Target, a glutathione S-transferase N-terminal domain-containing protein from Neisseriaceae: MKDFTLYTVPQSRGGMVLWMLEECGADYDTVVLSYDSVKSLDYLAVNPMGKVPALKHRGQVLTESAAIVTYLAEQFPEKNLIPAVGSEERGQYYR

Starting binder, a nanobody (VHH): QVQLVESGGGLVQPGRSLRLSCAASGYTVSNYIMAWYRQAPGKQRELVASIDDYGRLLYADSVKGRFTISRDNGKNTVYLQMNSLKPEDTAVYYCNVVFDPYWGQGTQVTVSS

Folding the sequences together gives this model.
């Protein structure tokens, strides 16, 4: 079992999270859902909100692409992916 | 090596109860989203109940109020208590990690007069 699992649909903000997982060198799997599958009981068992993208790590399911990218940056501090202190452009974490 | 072994199925009359067991080896069930699925002849396999790694539960509407999923971390085992069984509950029941593509043999439940 991989350390992280990304749940996403095609042509979505999940691509930003996928890019970040690659930048971190994370050990991850991807589950690509159809738009109908986001409402399935299988996916609701993972994420009761039924939203994508979602990242599962160590029993936690995180949603919102910006929050997920920030979380990943914090999990790999040696990669120095967090912008300098005092920046209002926290979106730059999404390199 | 990961294995999930289902047991506890059988032939019962409508209105009776059965308890299914899912014994896991090779990983810790409390670290995964565990689910019971069922597949009736000619139908697609469907999720009936799940328990996540935080203990959050989910049930299909067709079994809500009759089935209870639970987990014993000490025995590394997941259970499905099935009460008030109906003929439409007849199926092979499988336990699995949600979105894991590898399935065991399952255990047959038959509810018939």

The site centred on the target's helical residues Leu41 to Val46, together with strand residues Tyr7, Val31, Leu33 and Lys56 and loop residues Met1, Pro48 and Gly59. The nanobody, numbered sequentially along its chain, met this surface with all three CDR loops and with framework residues Tyr37 and Leu47, which lay against target Asp42. All structures and binding outcomes described here were computational predictions, and none was measured.

## Trial 1: Y54L/V98F

The double mutation Y54L/V98F was predicted to be severely damaging relative to the starting design. Binder Tyr54 in CDR2 had rested on target Gly59, and Val98 in CDR3 on Asp42, but the variant could not be placed reliably. Lost aromatic surface at 54 or crowding at 98 could have been responsible.

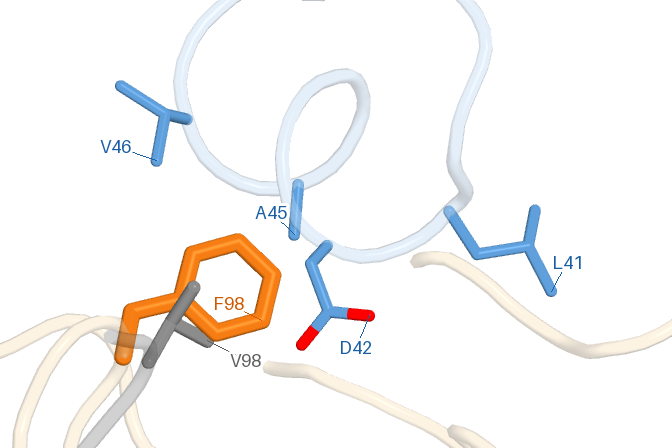
V98F is overlaid on the earlier pose near target Asp42 and Val46, with the old side chain gray, the new one orange and target residues blue. Each close-up shows one of several predicted models, with close polar atoms joined by dashes; some don't hold up in repeat predictions, and the text doesn't count them.

## Trial 2: Y32L

Y32L was predicted to be tolerated, with no appreciable change. In CDR1, Tyr32 had packed against target Met1, whereas leucine only grazed it, suggesting that this contact contributed little. The starting design remained the running best.

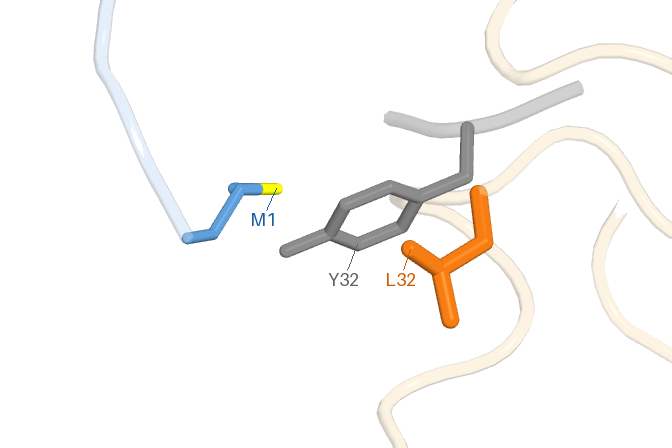
Y32L is shown beside target Met1.

## Trial 3: S50W/D53E

Severe damage was predicted for S50W/D53E, both in CDR2. Binder Ser50 had brushed target Ala45, and Asp53 had formed a salt bridge with target Lys56. The variant had no dependable pose. Glutamate preserved the charge, so the bulky tryptophan was the likelier cause, although the pair was not separated here.

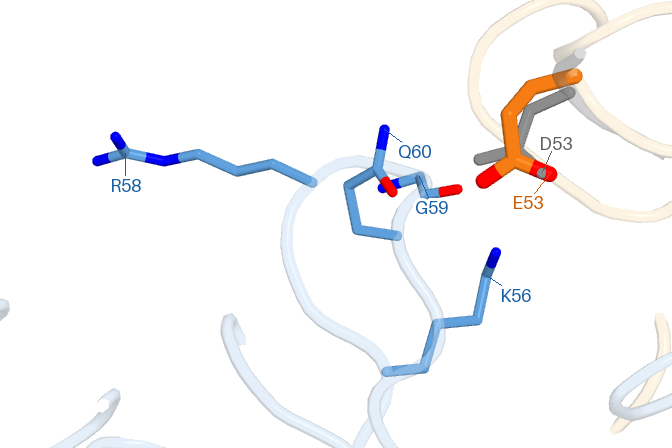
D53E is overlaid on the earlier pose near target Lys56 and Gly59.

## Trial 4: I33T

The CDR1 mutation I33T was predicted to be tolerated but brought no gain and was not kept. Threonine, like isoleucine, packed on target Ala45 and Val46, and binder Val98 now also reached Val46. A smaller β-branched side chain apparently covered this nonpolar patch adequately.

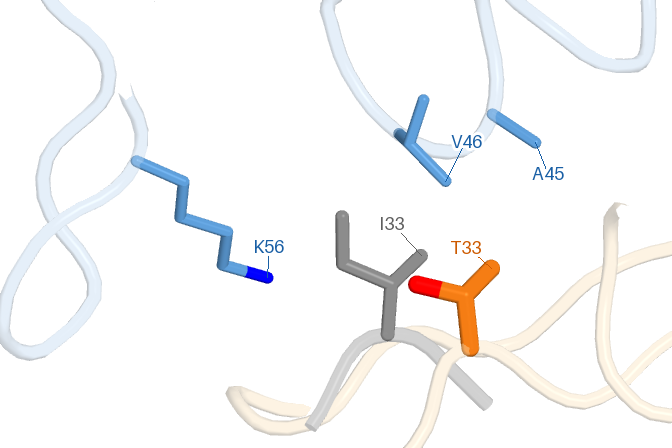
I33T is shown with target Ala45, Val46 and Lys56.

## Trial 5: L58F

L58F was predicted to be highly damaging. Binder Leu58 in CDR2 had lain against target Leu41 and Leu44, and phenylalanine left the binding position uncertain. Since both side chains are hydrophobic, the difficulty was probably the size or shape of the rigid ring.

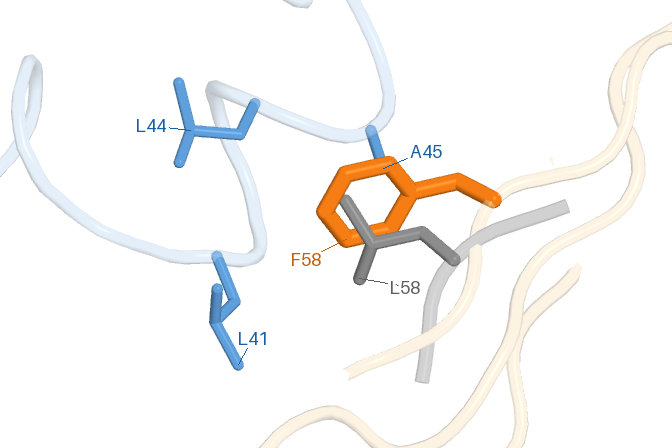
L58F is shown with target Leu41, Leu44 and Ala45.

## Trial 6: F99Y

F99Y was predicted to be advantageous and became the running best. In CDR3, Phe99 had packed against target Tyr7, Val31, Leu33, Asp42, Tyr43 and Val46. Tyrosine kept all these contacts and added a hydrogen bond to the backbone of Tyr43. Its hydroxyl plausibly supplied a polar anchor without disturbing the fit of the ring.

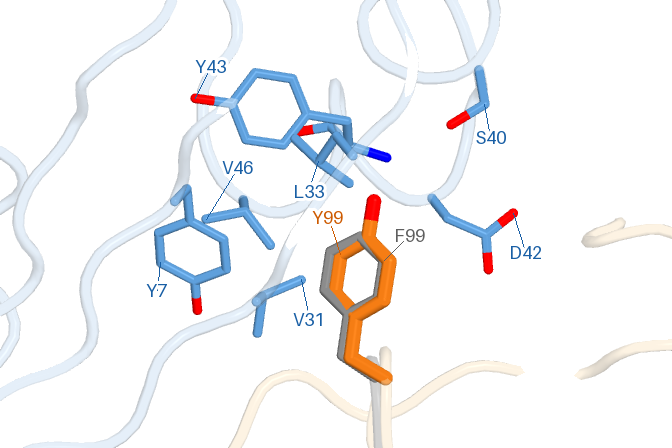
F99Y is shown among target Tyr7, Val31, Leu33, Asp42, Tyr43 and Val46.

## Trial 7: R56D

Against the new running best, R56D was predicted to be damaging. In that design, binder Arg56 in CDR2 packed on target Pro48 and hydrogen-bonded to the backbone of Ala45. Aspartate made no lasting contact, probably because it was too short and could not donate a hydrogen bond to a backbone carbonyl.

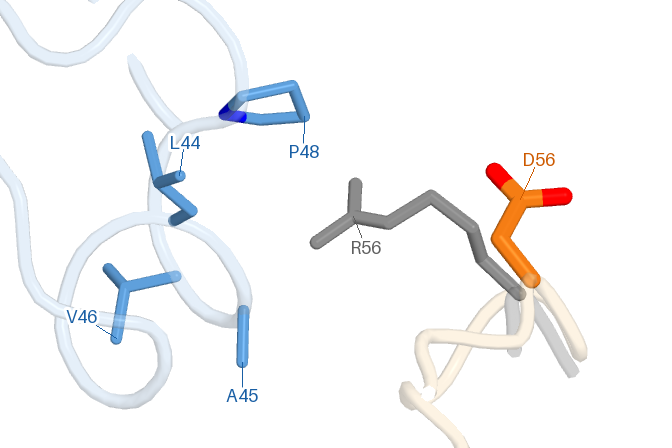
R56D is shown near target Ala45 and Pro48.

## Trial 8: Y32W/Y99F

The pair Y32W/Y99F was predicted to be damaging. Binder Trp32 still packed on target Met1, while Phe99 kept the ring contacts but gave up the hydrogen bond to Tyr43. This agreed with trial 6, although a contribution from the tryptophan could not be excluded.

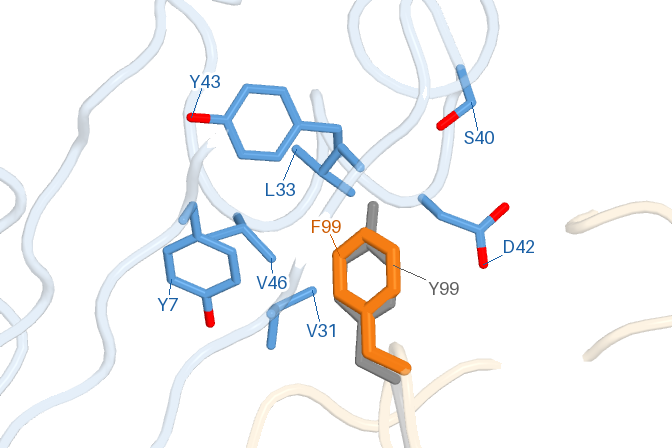
Y99F is shown with target Tyr7, Asp42, Tyr43 and Val46.

## Trial 9: D52N/Y54W

The prediction for D52N/Y54W was advantageous, and both CDR2 mutations joined Tyr99 in the running best. Asn52, like the aspartate before it, scarcely reached target Ala45. Trp54 retained the packing and backbone hydrogen bond that Tyr54 made with target Gly59 in the preceding design.

Nearby, binder Ile33 gained contact with target Lys56, and Asp53 with Gly59. The larger ring or the removal of a charge may have settled the loop more closely, but neither mutation could be credited alone.

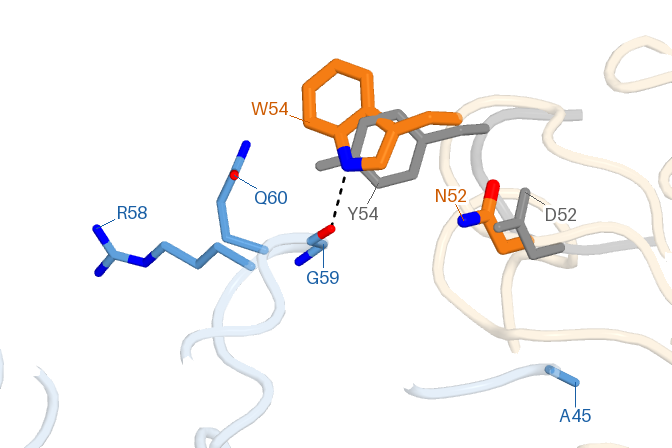
Y54W and D52N are shown with target Ala45, Arg58, Gly59 and Gln60.

## Trial 10: I33G

I33G was predicted to be severely damaging. Binder Ile33 had touched target Ala45, Val46 and Lys56, and with glycine no convincing complex emerged. Given the earlier tolerance of threonine, the position seemed to need some side chain, whether to cover the helix or to restrain CDR1.

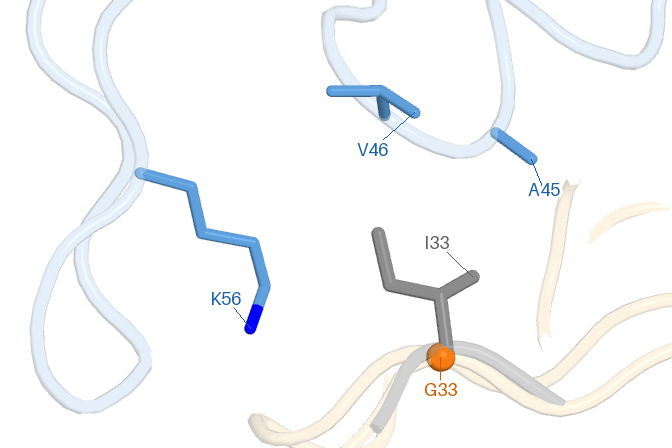
I33G is overlaid on the earlier pose near target Ala45, Val46 and Lys56.

## Trial 11: R56H

R56H proved damaging in the prediction. Histidine held neither of the arginine's contacts with target Ala45 and Pro48, and binder Asp53 lost its packing on Gly59. Although histidine can donate hydrogen bonds, it probably lacked the reach to do so here.

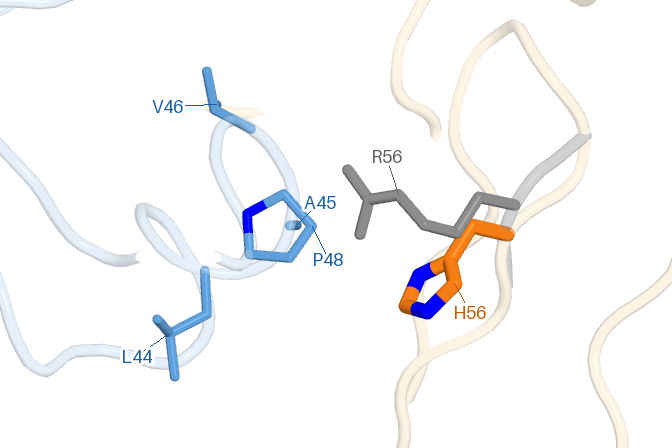
R56H is shown near target Ala45 and Pro48.

## Trial 12: W54Y/Y99F

The double reversion W54Y/Y99F was predicted to be damaging. Both binder rings still packed on the target, but the backbone hydrogen bonds to Gly59 and Tyr43 disappeared, as did the contact of binder Asp53 with Gly59. Tyr54 had made the Gly59 bond in an earlier design, so that bond did not require tryptophan. The cost could not be divided between the mutations.

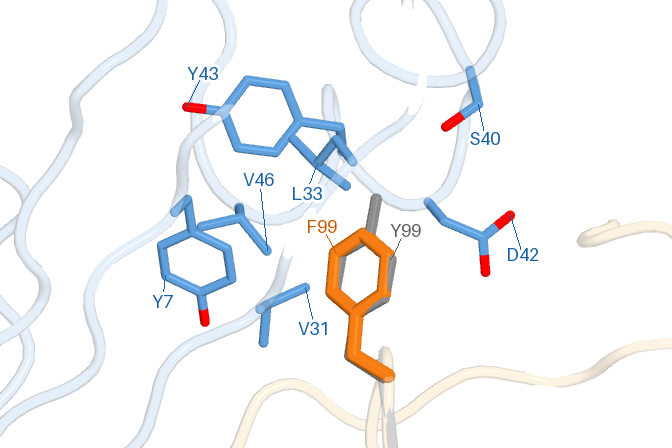
Y99F is shown among target Val31, Leu33, Asp42 and Tyr43.

## Trial 13: D53V

D53V was predicted to be damaging. Valine still packed on target Gly59 but could not form the salt bridge with Lys56. Binder Ile33 also lost contact with that lysine, and binder Arg56 lost its hydrogen bond to Ala45. A new contact between Trp54 and target Gln60 did not compensate, suggesting that the charge pair helped position the whole loop.

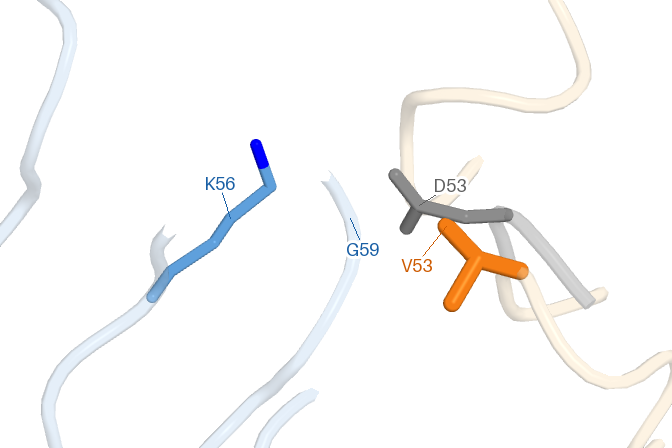
D53V is shown with target Lys56 and Gly59.

## Trial 14: R56F

A heavily damaging effect was predicted for R56F. Phenylalanine packed on target Pro48 but could not hydrogen-bond to Ala45. Binder Leu58 gained contact with Ala45, while Ile33 lost target Lys56 and Asp53 lost Gly59.

Every replacement of binder Arg56 had thus removed the backbone bond, pointing to a need for a long donor. The contacts did not clearly explain why phenylalanine cost more than aspartate or histidine.

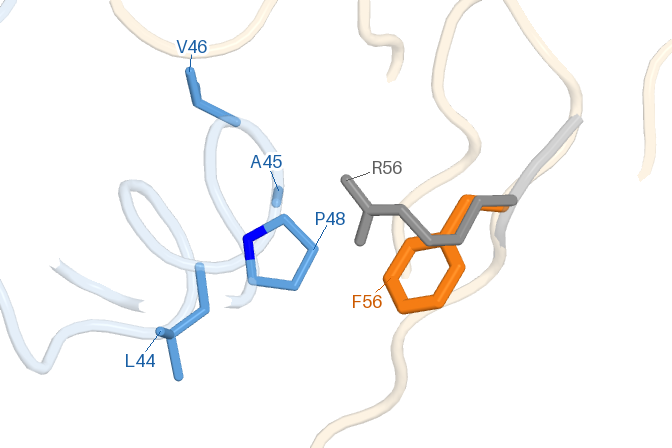
R56F is shown near target Ala45 and Pro48.

## Trial 15: Y99N

Y99N was predicted to be severely damaging. Binder Tyr99 had combined broad packing with its bond to target Tyr43, and asparagine gave no reliable binding arrangement. A small amide can form hydrogen bonds, but it presumably could not fill the largely nonpolar pocket.

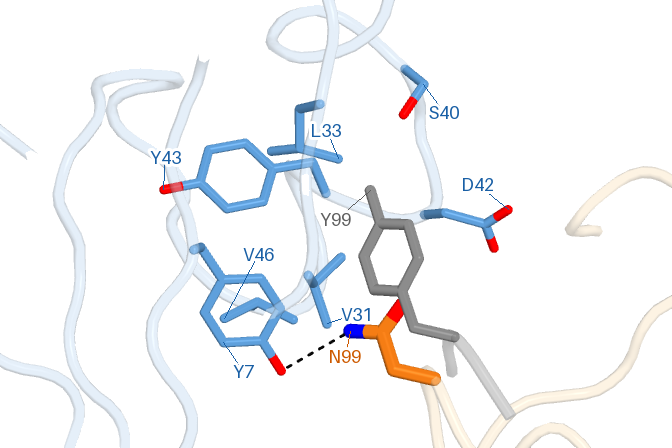
Y99N is shown among target Tyr7, Val31, Leu33 and Tyr43.

## Trial 16: Y99W

For Y99W, too, the prediction was strongly damaging. The variant could not be docked with confidence, although tryptophan is both aromatic and a hydrogen-bond donor. Its fused rings were probably too wide for the space that tyrosine had occupied between the target's helix and strands.

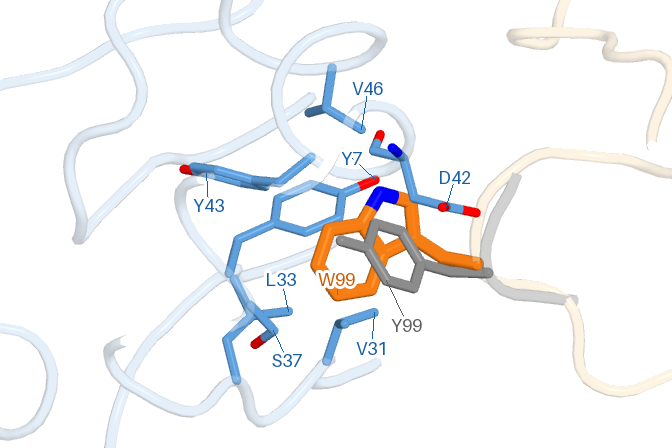
Y99W is overlaid on the earlier pose among target Tyr7, Leu33, Asp42 and Tyr43.

## Trial 17: Y99L

Y99L was predicted to be very damaging, again leaving the pose unresolved. Leucine offered hydrophobic surface but neither a flat ring nor a hydroxyl for target Tyr43. Only phenylalanine and tyrosine had supported a defined complex, which suggested that the pocket selected for a single six-membered ring.

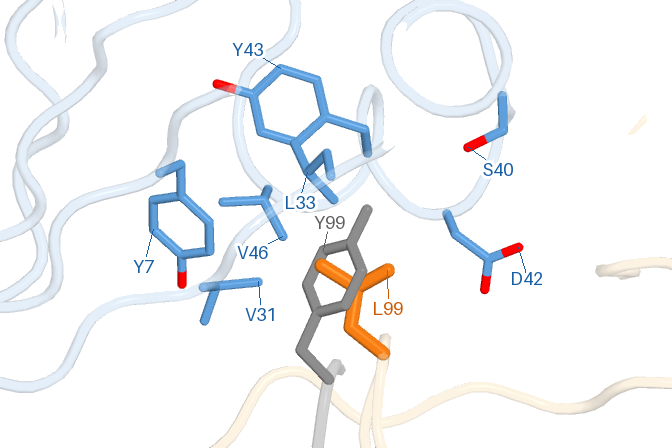
Y99L is shown among target Tyr7, Val31, Leu33 and Val46.

## Trial 18: D53E

On its own, D53E was predicted to be advantageous, and it entered the running best. Glutamate kept the salt bridge with target Lys56, although its packing on Gly59 and that of binder Ile33 on Lys56 were lost. The contacts therefore did not explain the gain, but the extra methylene may have eased the geometry of the charge pair. The result also cast further suspicion on S50W in trial 3, though the background had since changed.

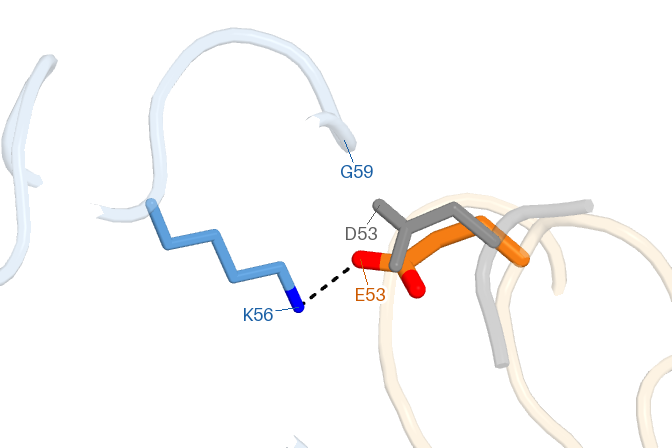
D53E is shown with target Lys56 and Gly59.

## Trial 19: I33V/E53Y

I33V/E53Y was predicted to be severely damaging. Binder Val33 kept the packing on target Ala45 and Val46, and Val98 gained contact with Val46. Tyr53 exchanged the salt bridge for packing on target Lys56, Gly59 and Val61, while binder Tyr37 lost its packing on Asp42. Because the similarly sized threonine had been tolerated at 33, the loss of the acid was the likelier cause, though it was not isolated.

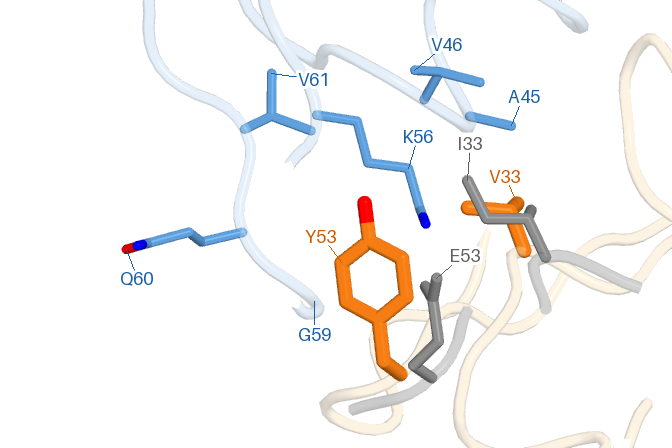
E53Y and I33V are shown with target Ala45, Val46, Lys56, Gly59 and Val61.

## The resulting design

The best design overall came from trial 18 and carried D52N/D53E/Y54W/F99Y. It was predicted to be strongly advantageous relative to the start, with moderate confidence in the modelled interface.

Final sequence: QVQLVESGGGLVQPGRSLRLSCAASGYTVSNYIMAWYRQAPGKQRELVASINEWGRLLYADSVKGRFTISRDNGKNTVYLQMNSLKPEDTAVYYCNVVYDPYWGQGTQVTVSS

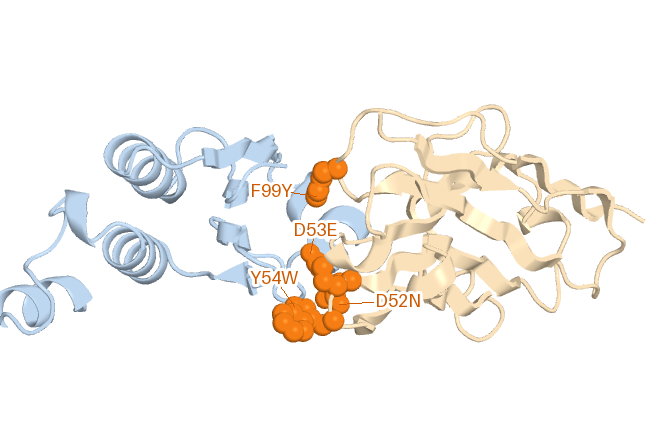
The final complex is shown with the target pale blue, the binder pale orange and the side chains that differ from the start as orange spheres.

## What the target wants from a binder

The predictions favored tyrosine at binder position 99, filling the pocket around target Tyr7, Val31, Leu33 and Val46 while hydrogen-bonding to the Tyr43 backbone. In CDR2, they favored an acid at 53, preferably glutamate, opposite target Lys56, and arginine at 56 to reach Pro48 and the Ala45 backbone. Asn52 and Trp54, the latter against target Gly59, were favored as a pair.

Along the target helix, the models favored leucine at binder position 58 and a β-branched isoleucine or threonine at 33. Framework Tyr37 and Leu47 stayed against target Asp42 but were never varied, and position 32 seemed to matter little.

The predictions argued against leucine, asparagine or tryptophan at 99, uncharged residues at 53, aspartate, histidine or phenylalanine at 56, glycine at 33 and phenylalanine at 58. Large rings at 50 and 98 were also suspect, although each was tested only alongside another mutation.